# Fitting a helical minibinder to a DhaL domain

The surface covered in this run was a patch of helices and loops on a DhaL domain-containing protein from Subtercola, offering both hydrophobic side chains and exposed backbone. The starting design, a 90-residue minibinder, laid its second helix across it, with its first and third helices touching the edges.

Target sequence: MVVDACTSWQSSLSQDAATFPATQAQAAQSAAGAASSDSVWQPLASDMAELVALAGDTSSEGMAKGQELFTDLSTRCGEIGVTVSAG

Starting binder: FNIRVSEKQAKEVAKKTIKFIEELVAFLIKEGYEDYLVVKLKSLAAELAEDASPENVEKVLDKIENVVEDDKKLRKMFEKFIKELEKLVN

Here is the predicted structure of the unmutated complex.
Amino acid sequence: MVVDACTSWQSSLSQDAATFPATQAQAAQSAAGAASSDSVWQPLASDMAELVALAGDTSSEGMAKGQELFTDLSTRCGEIGVTVSAG
Amino acid sequence: FNIRVSEKQAKEVAKKTIKFIEELVAFLIKEGYEDYLVVKLKSLAAELAEDASPENVEKVLDKIENVVEDDKKLRKMFEKFIKELEKLVN
Repeated sequence: MVVDACTSWQSSLSQDAATFPATQAQAAQSAAGAASSDSVWQPLASDMAELVALAGDTSSEGMAKGQELFTDLSTRCGEIGVTVSAG
Repeated sequence: FNIRVSEKQAKEVAKKTIKFIEELVAFLIKEGYEDYLVVKLKSLAAELAEDASPENVEKVLDKIENVVEDDKKLRKMFEKFIKELEKLVN
């Protein structure tokens, strides 16, 4: 489930504008499922959920938080072998 | 900026704005800007693809301005695009 969450999140970044929000929401749900089975994944699940919530936020605070969360997500997925990069 | 989008113009302006966002994203990736900046701009394009109303187009233009405001080069690209839109709508 966590590898699926990371893989889905990465695939959303290459999807078009109409598709990627749903893919990110699904990835966040997969991560939440992994966290309910093993709490070590709770930080990753939180990263994904918070990033989904921040998608429309362009305030200075929202941008800074989103950058922090994305970096943390990328680090955690990279630790399990999934490269997450916007390009 | 001083853009007022009519119902008649909204879909054309939305299409042009999505295209500008795509060009901006390509530039950000080429120049090695932060990944989250790319992600945010793609999210704004998604907002326009879902809702091309005049109100949402104007709202998204304000959001793009917020995203690019602190970078001189990105701000110049946005200002050039806004000048082009002003010719179209005014």

All structures and binding effects here were computed, and only experiments could confirm them. Each variant was made from the best design so far, called the template, and compared with it.

## 1. F1S, A46G, K59E

With F1S, A46G and K59E in place, predicted binding was stronger than for the starting design. Binder Ala46 had rested against the target's Ala17, Phe20 and Pro21, whereas glycine only grazed Ala17. Positions 1 and 59 had no lasting contact before or after. Elsewhere, binder Glu34 and Ser43 reached target Gln67 and Phe20, while Lys42, Leu44 and Lys63 each lost an interaction. Losing a methyl group may have let the helix settle differently, but no edit was tested alone. All three entered the template.

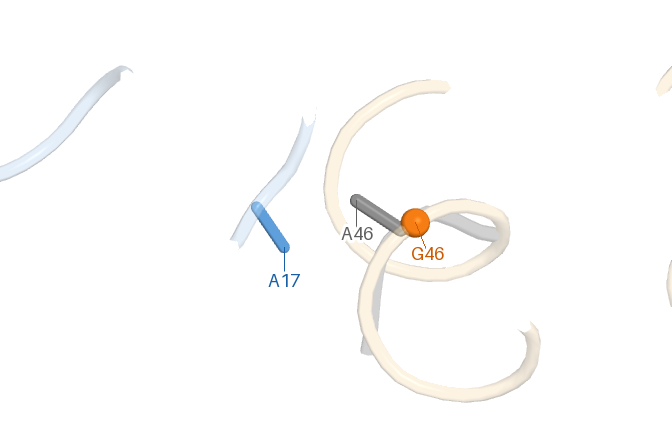
A46G beside target Ala17, with the old binder laid onto the new pose, the old side chain gray, the new one orange and target residues blue. Dashes in these pictures mark polar contacts in a single prediction; the description keeps to bonds found in a majority of the models.

## 2. Y36T

The Y36T substitution sharply reduced predicted affinity. Tyr36, on the binder's second helix, had packed against the target's Leu51, Met63, Gly66, Gln67 and Phe70, and its backbone had hydrogen-bonded to Gln67. With threonine, no reliable complex emerged. A short, branched side chain presumably could not span the largely hydrophobic surface that the ring had covered.

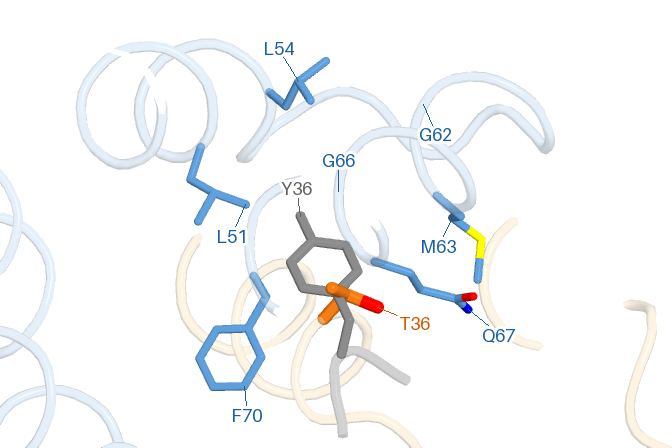
Y36T among target Leu51, Met63, Gly66, Gln67 and Phe70.

## 3. E34R, E47Q, V67P

The variant carrying E34R, E47Q and V67P was predicted to bind far worse. In the template, binder Glu34 lay against target Gln67, Glu47 brushed Ala17, and Val67 packed on Thr58 and Met63. The variant could not be placed with confidence. Proline, which lacks a backbone amide hydrogen, may have disturbed the third helix, though the charge changes could also have mattered.

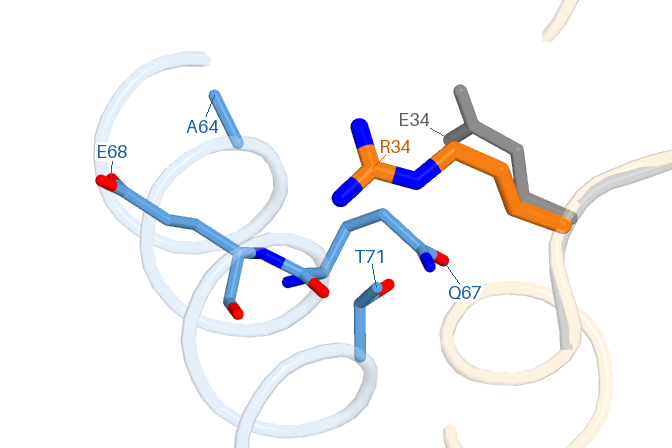
E34R, laid onto the earlier pose, near target Ala64, Gln67, Glu68 and Thr71.

## 4. K40Y, K63H, N66Q

With K40Y, K63H and N66Q, modelled binding was much weaker than for the template. Binder Lys40 had hydrogen-bonded to the backbone of target Leu54, Ala55 and Asp57, an arrangement typical of a flexible amine reaching carbonyls at a helix end. All three original residues had also touched target Thr58. The binding mode became uncertain, perhaps because a rigid ring fitted poorly at 40, or because three neighbors of Thr58 changed together.

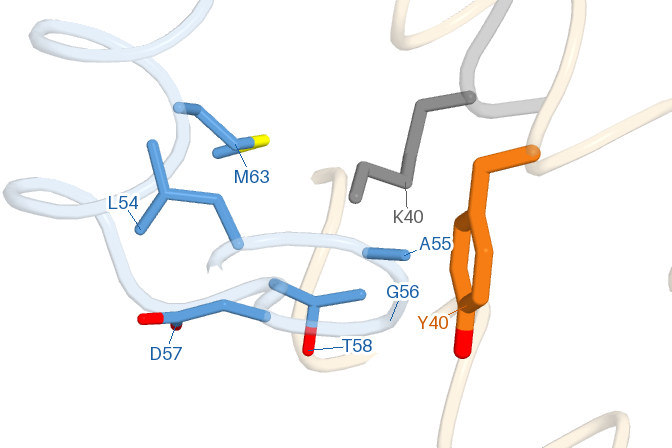
K40Y beside target Leu54, Ala55, Asp57, Thr58 and Met63.

## 5. I29L, Y36L, L37S

Together, I29L, Y36L and L37S greatly lowered predicted affinity, leaving no dependable pose. Binder Ile29 had only skimmed target Gly87, and Leu37 had skimmed Met63 and Gln67, so Tyr36 had most to lose. Leucine is hydrophobic but lacks the ring's reach and flat face. That made Y36L the likeliest cause, although it was not isolated.

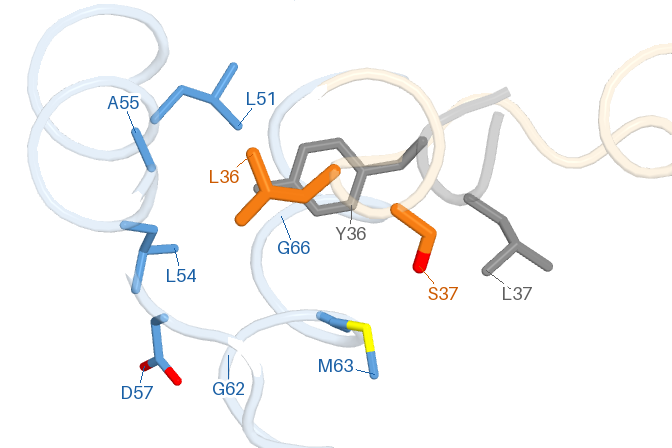
Y36L and L37S near target Leu51, Leu54, Gly62, Met63 and Gly66.

## 6. Y36W, E50V, K63T

The Y36W, E50V and K63T variant was expected to bind much worse. Besides the broad contact of Tyr36, the template had binder Glu50 on target Ala18 and Lys63 on Thr58, and the variant had no convincing placement. Tryptophan may have been too wide for the tyrosine site, but two branched residues of modest helix propensity had arrived with it.

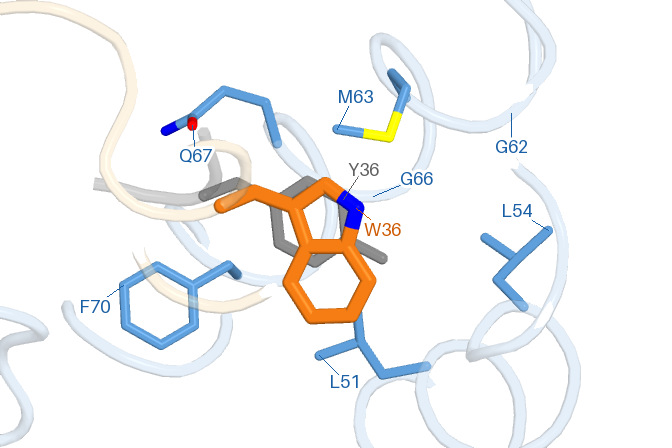
Y36W among target Leu51, Met63, Gly66, Gln67 and Phe70.

## 7. K30R, K40V

With K30R and K40V in place, computed binding was stronger than for the template. Neither residue at binder position 30 engaged the target steadily. Val40 kept the packing on target Met63 but gave up the Thr58 contact and all of lysine's backbone hydrogen bonds. The contacts did not explain the gain, though they showed that those bonds were dispensable here. Both edits were carried forward.

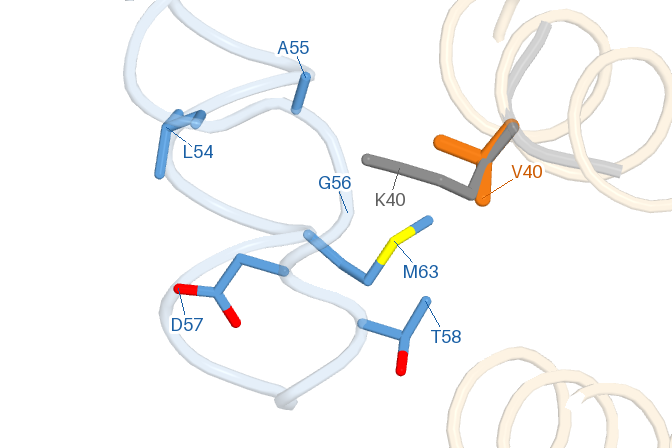
K40V beside target Leu54, Ala55, Asp57, Thr58 and Met63.

## 8. D70Y

The D70Y substitution reduced predicted affinity. Asp70, in a binder loop, had hydrogen-bonded to target Ser60, which tyrosine only brushed. The neighboring binder Glu69 lost its own bond to Ser60 too. A carboxylate is a good partner for a serine hydroxyl, and the ring apparently offered too little packing to compensate.

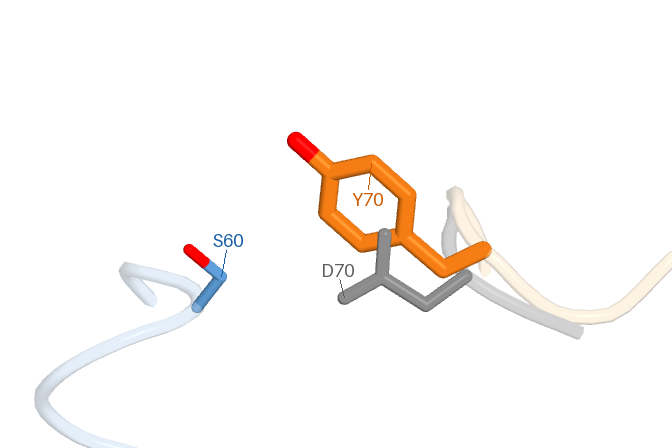
D70Y beside target Ser60.

## 9. V40H, E47N, E50Y

The variant with V40H, E47N and E50Y bound far worse in the prediction. Binder Val40 had packed on target Met63, and Glu47 had grazed Ala17. Glu50 had lain on Ala17 and Ala18, hydrogen-bonding to the latter's backbone, although it sat near the like-charged target Asp16. Any relief of that repulsion was not enough to preserve a credible pose. A ring at 40 was again a suspect, but only one of three.

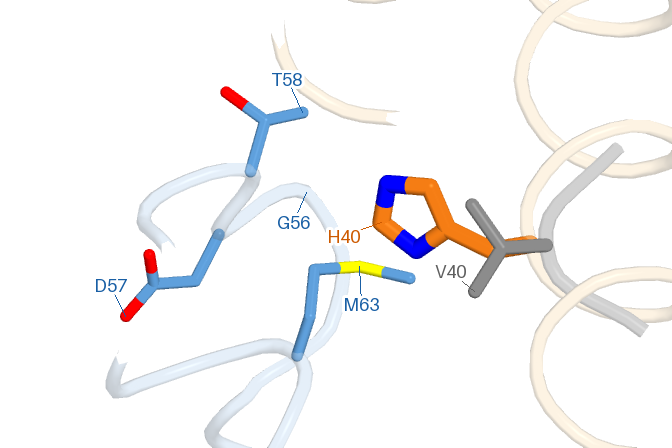
V40H near target Gly56, Asp57, Thr58 and Met63.

## 10. E47M

With E47M in place, predicted binding was stronger than for the template. On the second helix, Glu47 had grazed target Ala17, while methionine lightly touched Gly56 in a shifted pose. Binder Ile18, Ile29 and Lys42 gained packing on target Ala17, Ala86 and Leu13, respectively. Binder Glu34 and Val39 lost packing on target Gln67 and Leu13, and Lys42 lost a hydrogen bond to the Ala86 backbone. The benefit probably came from this reseating, perhaps eased by removing a charge at the interface edge. Met47 joined the template.

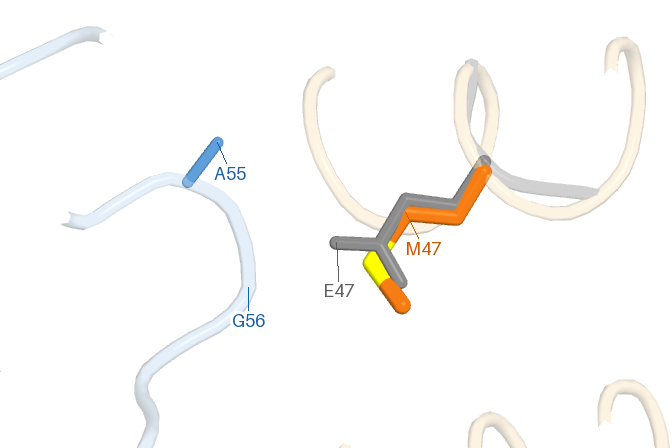
E47M near target Ala55 and Gly56, with the old binder laid onto the new pose.

## 11. I18H, S43I, L44W

The I18H, S43I and L44W substitutions severely reduced modelled affinity. Binder Ile18, Ser43 and Leu44 had packed on target Ala17, Ala55 and Gly56, respectively, and the variant found no well-defined position. Against such small residues the helix probably lay close to the target backbone, leaving little room for extra bulk at 43 and 44. The individual effects were not separated.

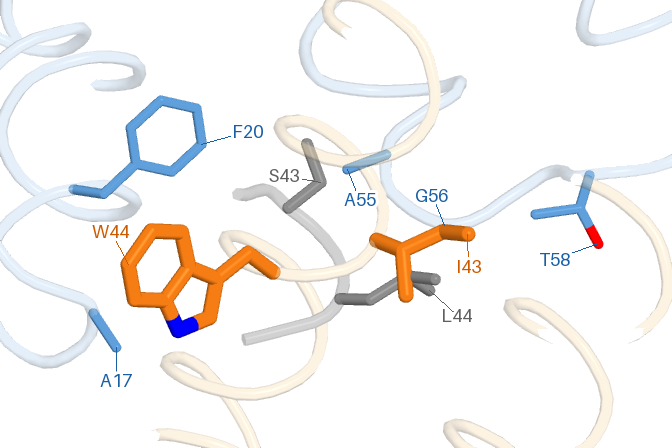
L44W and S43I, laid onto the earlier pose, near target Ala17, Phe20, Ala55, Gly56 and Thr58.

## 12. D35E

The D35E variant was predicted to bind far worse. Binder Asp35 had packed on target Phe70, Ser85 and Ala86, with hydrogen bonds to Ser85 and the Ala86 backbone. Glutamate kept much of this but lost the backbone bond and the packing on Ser85. The contacts newly gained with E47M by binder Ile18, Ile29 and Lys42 also disappeared. Since the charge was unchanged, one extra methylene seemed enough to upset the fit.

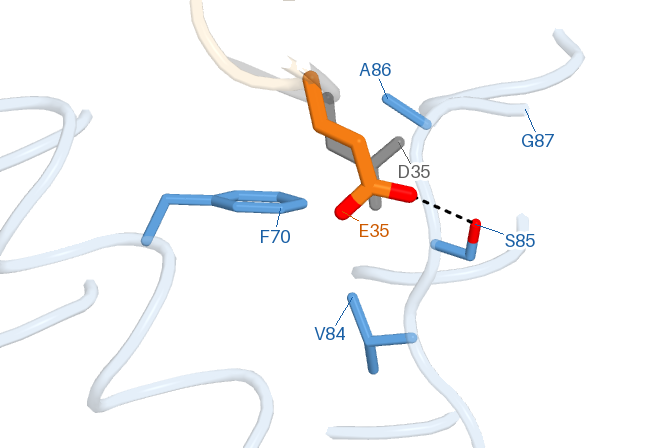
D35E beside target Phe70, Ser85 and Ala86.

## 13. E34S, D35S, G46Q

With E34S, D35S and G46Q, computed binding was much weaker than for the template, and the pose was unreliable. Binder Glu34 had only brushed target Gln67, and Gly46 had brushed Ala17 and Pro21. Serine at 35 removed the carboxylate from beside target Ser85 and Ala86, while glutamine at 46 added bulk where there had been no side chain. Either could have accounted for the loss.

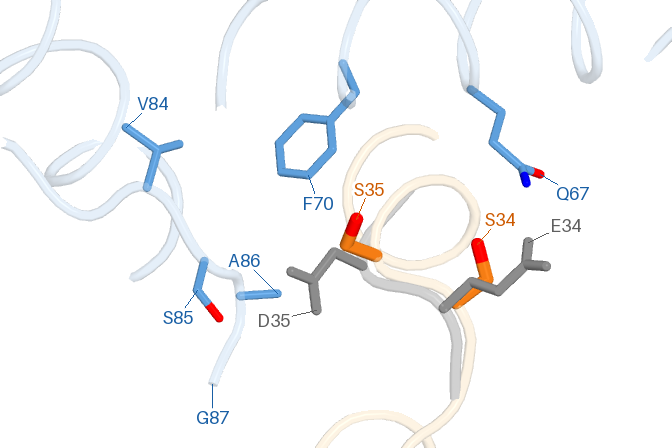
D35S and E34S, laid onto the earlier pose, near target Gln67, Phe70, Ser85 and Ala86.

## 14. L28V, E34P, V40K

Combining L28V, E34P and V40K enhanced predicted affinity. Binder position 28 stayed clear of the target, and Pro34 grazed target Gln67 as glutamate had. The restored Lys40 kept the Met63 contact and regained hydrogen bonds to the backbone of target Leu54, Ala55 and Asp57. Binder Met47 now packed on target Gly56, which Leu44 left.

Proline may have stiffened the loop before the second helix, and the lysine bonds may have helped. Yet the opposite swap at 40 had also been part of an improvement, so lysine could not take the credit alone. All three edits passed into the template.

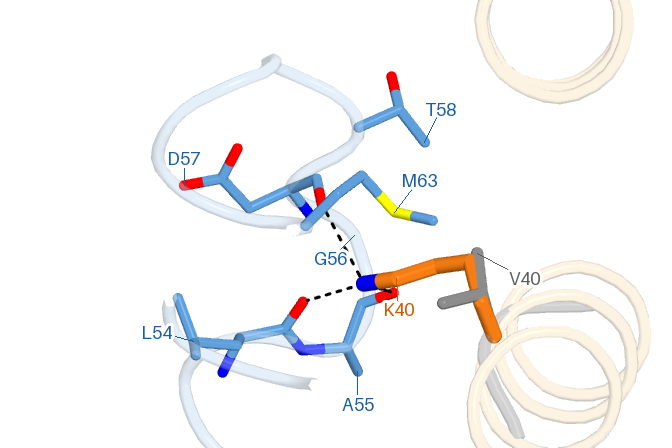
V40K beside target Leu54, Ala55, Asp57, Thr58 and Met63.

## 15. L44N

The L44N variant was expected to bind far worse. Binder Leu44 had packed on target Thr58, and with asparagine the complex was no longer confidently modelled. The two side chains are similar in shape, which suggested that nonpolar character mattered here, although asparagine's poor helix propensity may have contributed.

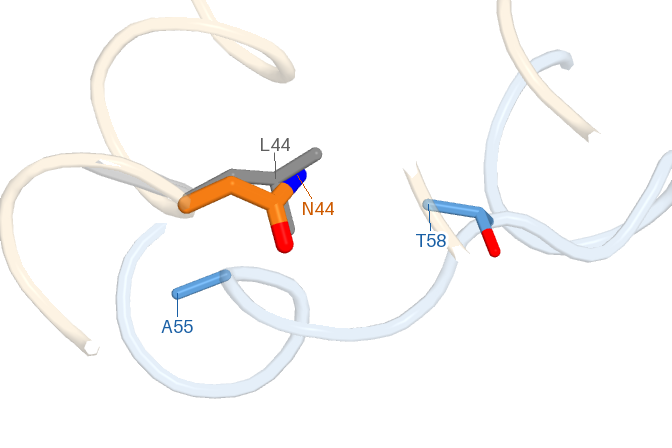
L44N, laid onto the earlier pose, near target Ala55 and Thr58.

## 16. Y36L, K40Y, A45V

With Y36L, K40Y and A45V in place, predicted binding was much weaker than for the template. Binder Ala45 had only skimmed target Ala17, but the other edits removed both the ring against target Phe70 and the amine bonded to the target backbone. No trustworthy pose remained. A tyrosine one turn along the helix did not appear to stand in for Tyr36.

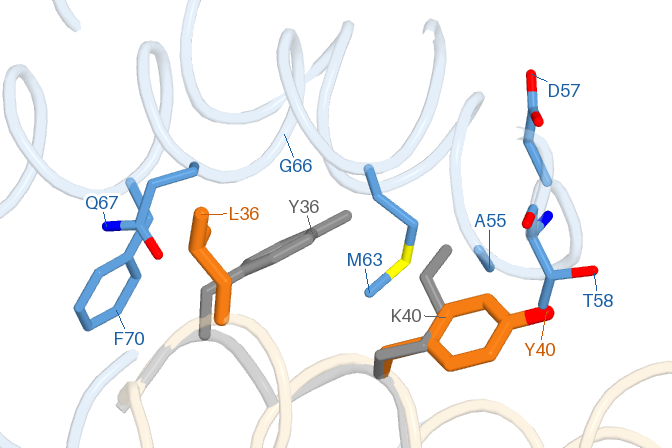
Y36L and K40Y, laid onto the earlier pose, near target Ala55, Asp57, Met63, Gln67 and Phe70.

## 17. V38N, K42I, E50L

The V38N, K42I and E50L substitutions greatly reduced computed affinity, and the placement became doubtful. Binder Val38 had packed on target Ala86, and Glu50 on Pro21. Lys42 had lain across target Leu13 and Phe20 while hydrogen-bonding to the Gln15 backbone. Isoleucine could mimic lysine's nonpolar stem but not its polar tip, and asparagine made a hydrophobic contact polar. Either loss may have counted.

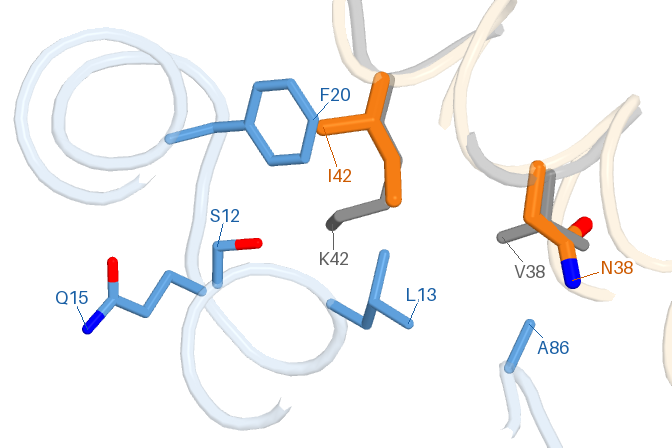
K42I and V38N, laid onto the earlier pose, near target Leu13, Gln15, Phe20 and Ala86.

## 18. V39S, S43I, K63Y

The V39S, S43I and K63Y variant bound much worse in the prediction, with no secure pose. Binder Val39 had packed on target Phe70, and Ser43 on Ala55. Lys63 had touched target Gly56 and Thr58 and hydrogen-bonded to the Gly56 backbone. Lost hydrophobic cover, crowding at 43 and the missing amine were all plausible causes.

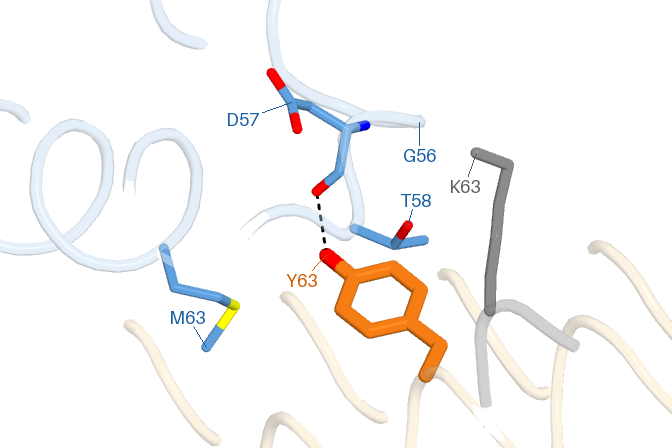
K63Y near target Gly56, Asp57, Thr58 and Met63.

## 19. K15E

With K15E in place, predicted binding was about the same as for the template. Neither lysine nor glutamate at this position on the binder's first helix made lasting contact with the target, which probably explained why reversing the charge mattered so little. The edit was not kept.

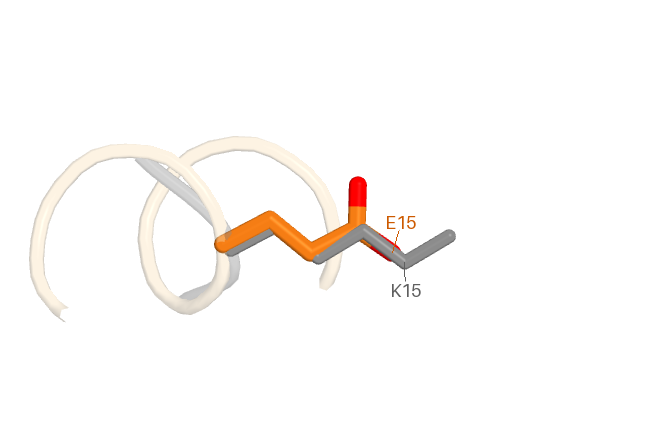
K15E, with no target residue close enough to be drawn.

## The best design

Variant 14 was the best overall and was predicted to bind far better than the starting design, with a confidently modelled interface. It differed from the start by F1S, L28V, K30R, E34P, A46G, E47M and K59E.

Final binder: SNIRVSEKQAKEVAKKTIKFIEELVAFVIREGYPDYLVVKLKSLAGMLAEDASPENVEEVLDKIENVVEDDKKLRKMFEKFIKELEKLVN

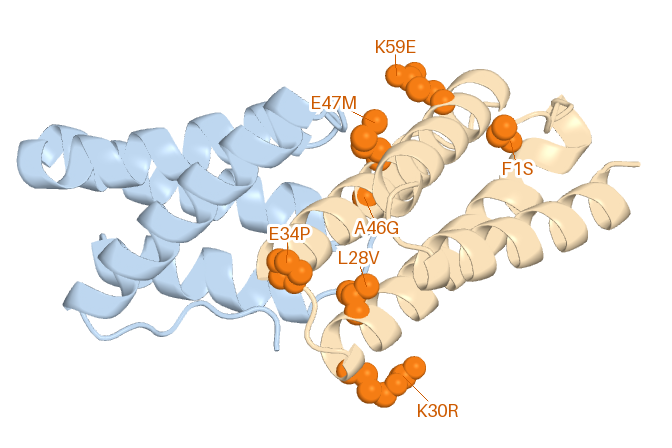
The final complex, with the target pale blue, the binder pale orange and the side chains that differ from the start as orange spheres.

## What this target wants from a binder

The predictions favored a helix carrying tyrosine at binder position 36 against target Leu51, Met63 and Phe70, aspartate at 35 bonded to Ser85 and Ala86, and leucine at 44 against Thr58. These positions had the clearest evidence, since a single edit at each caused a large predicted loss. Single edits also favored methionine over glutamate at 47, and aspartate over tyrosine at 70.

With less certainty, the predictions favored valines at binder positions 38 and 39 against target Ala86 and Phe70, small residues at 43 and 46, and lysines at 42 and 63 reaching the target backbone. Position 40 accepted lysine or valine, both of which touched target Met63.

The changes to avoid, on these predictions, were shrinking Tyr36, lengthening Asp35 and putting a polar amide at 44. Rings at 40, extra bulk at 43, 44 or 46, tryptophan at 36 and proline at 67 also merited caution, although they appeared only alongside other edits.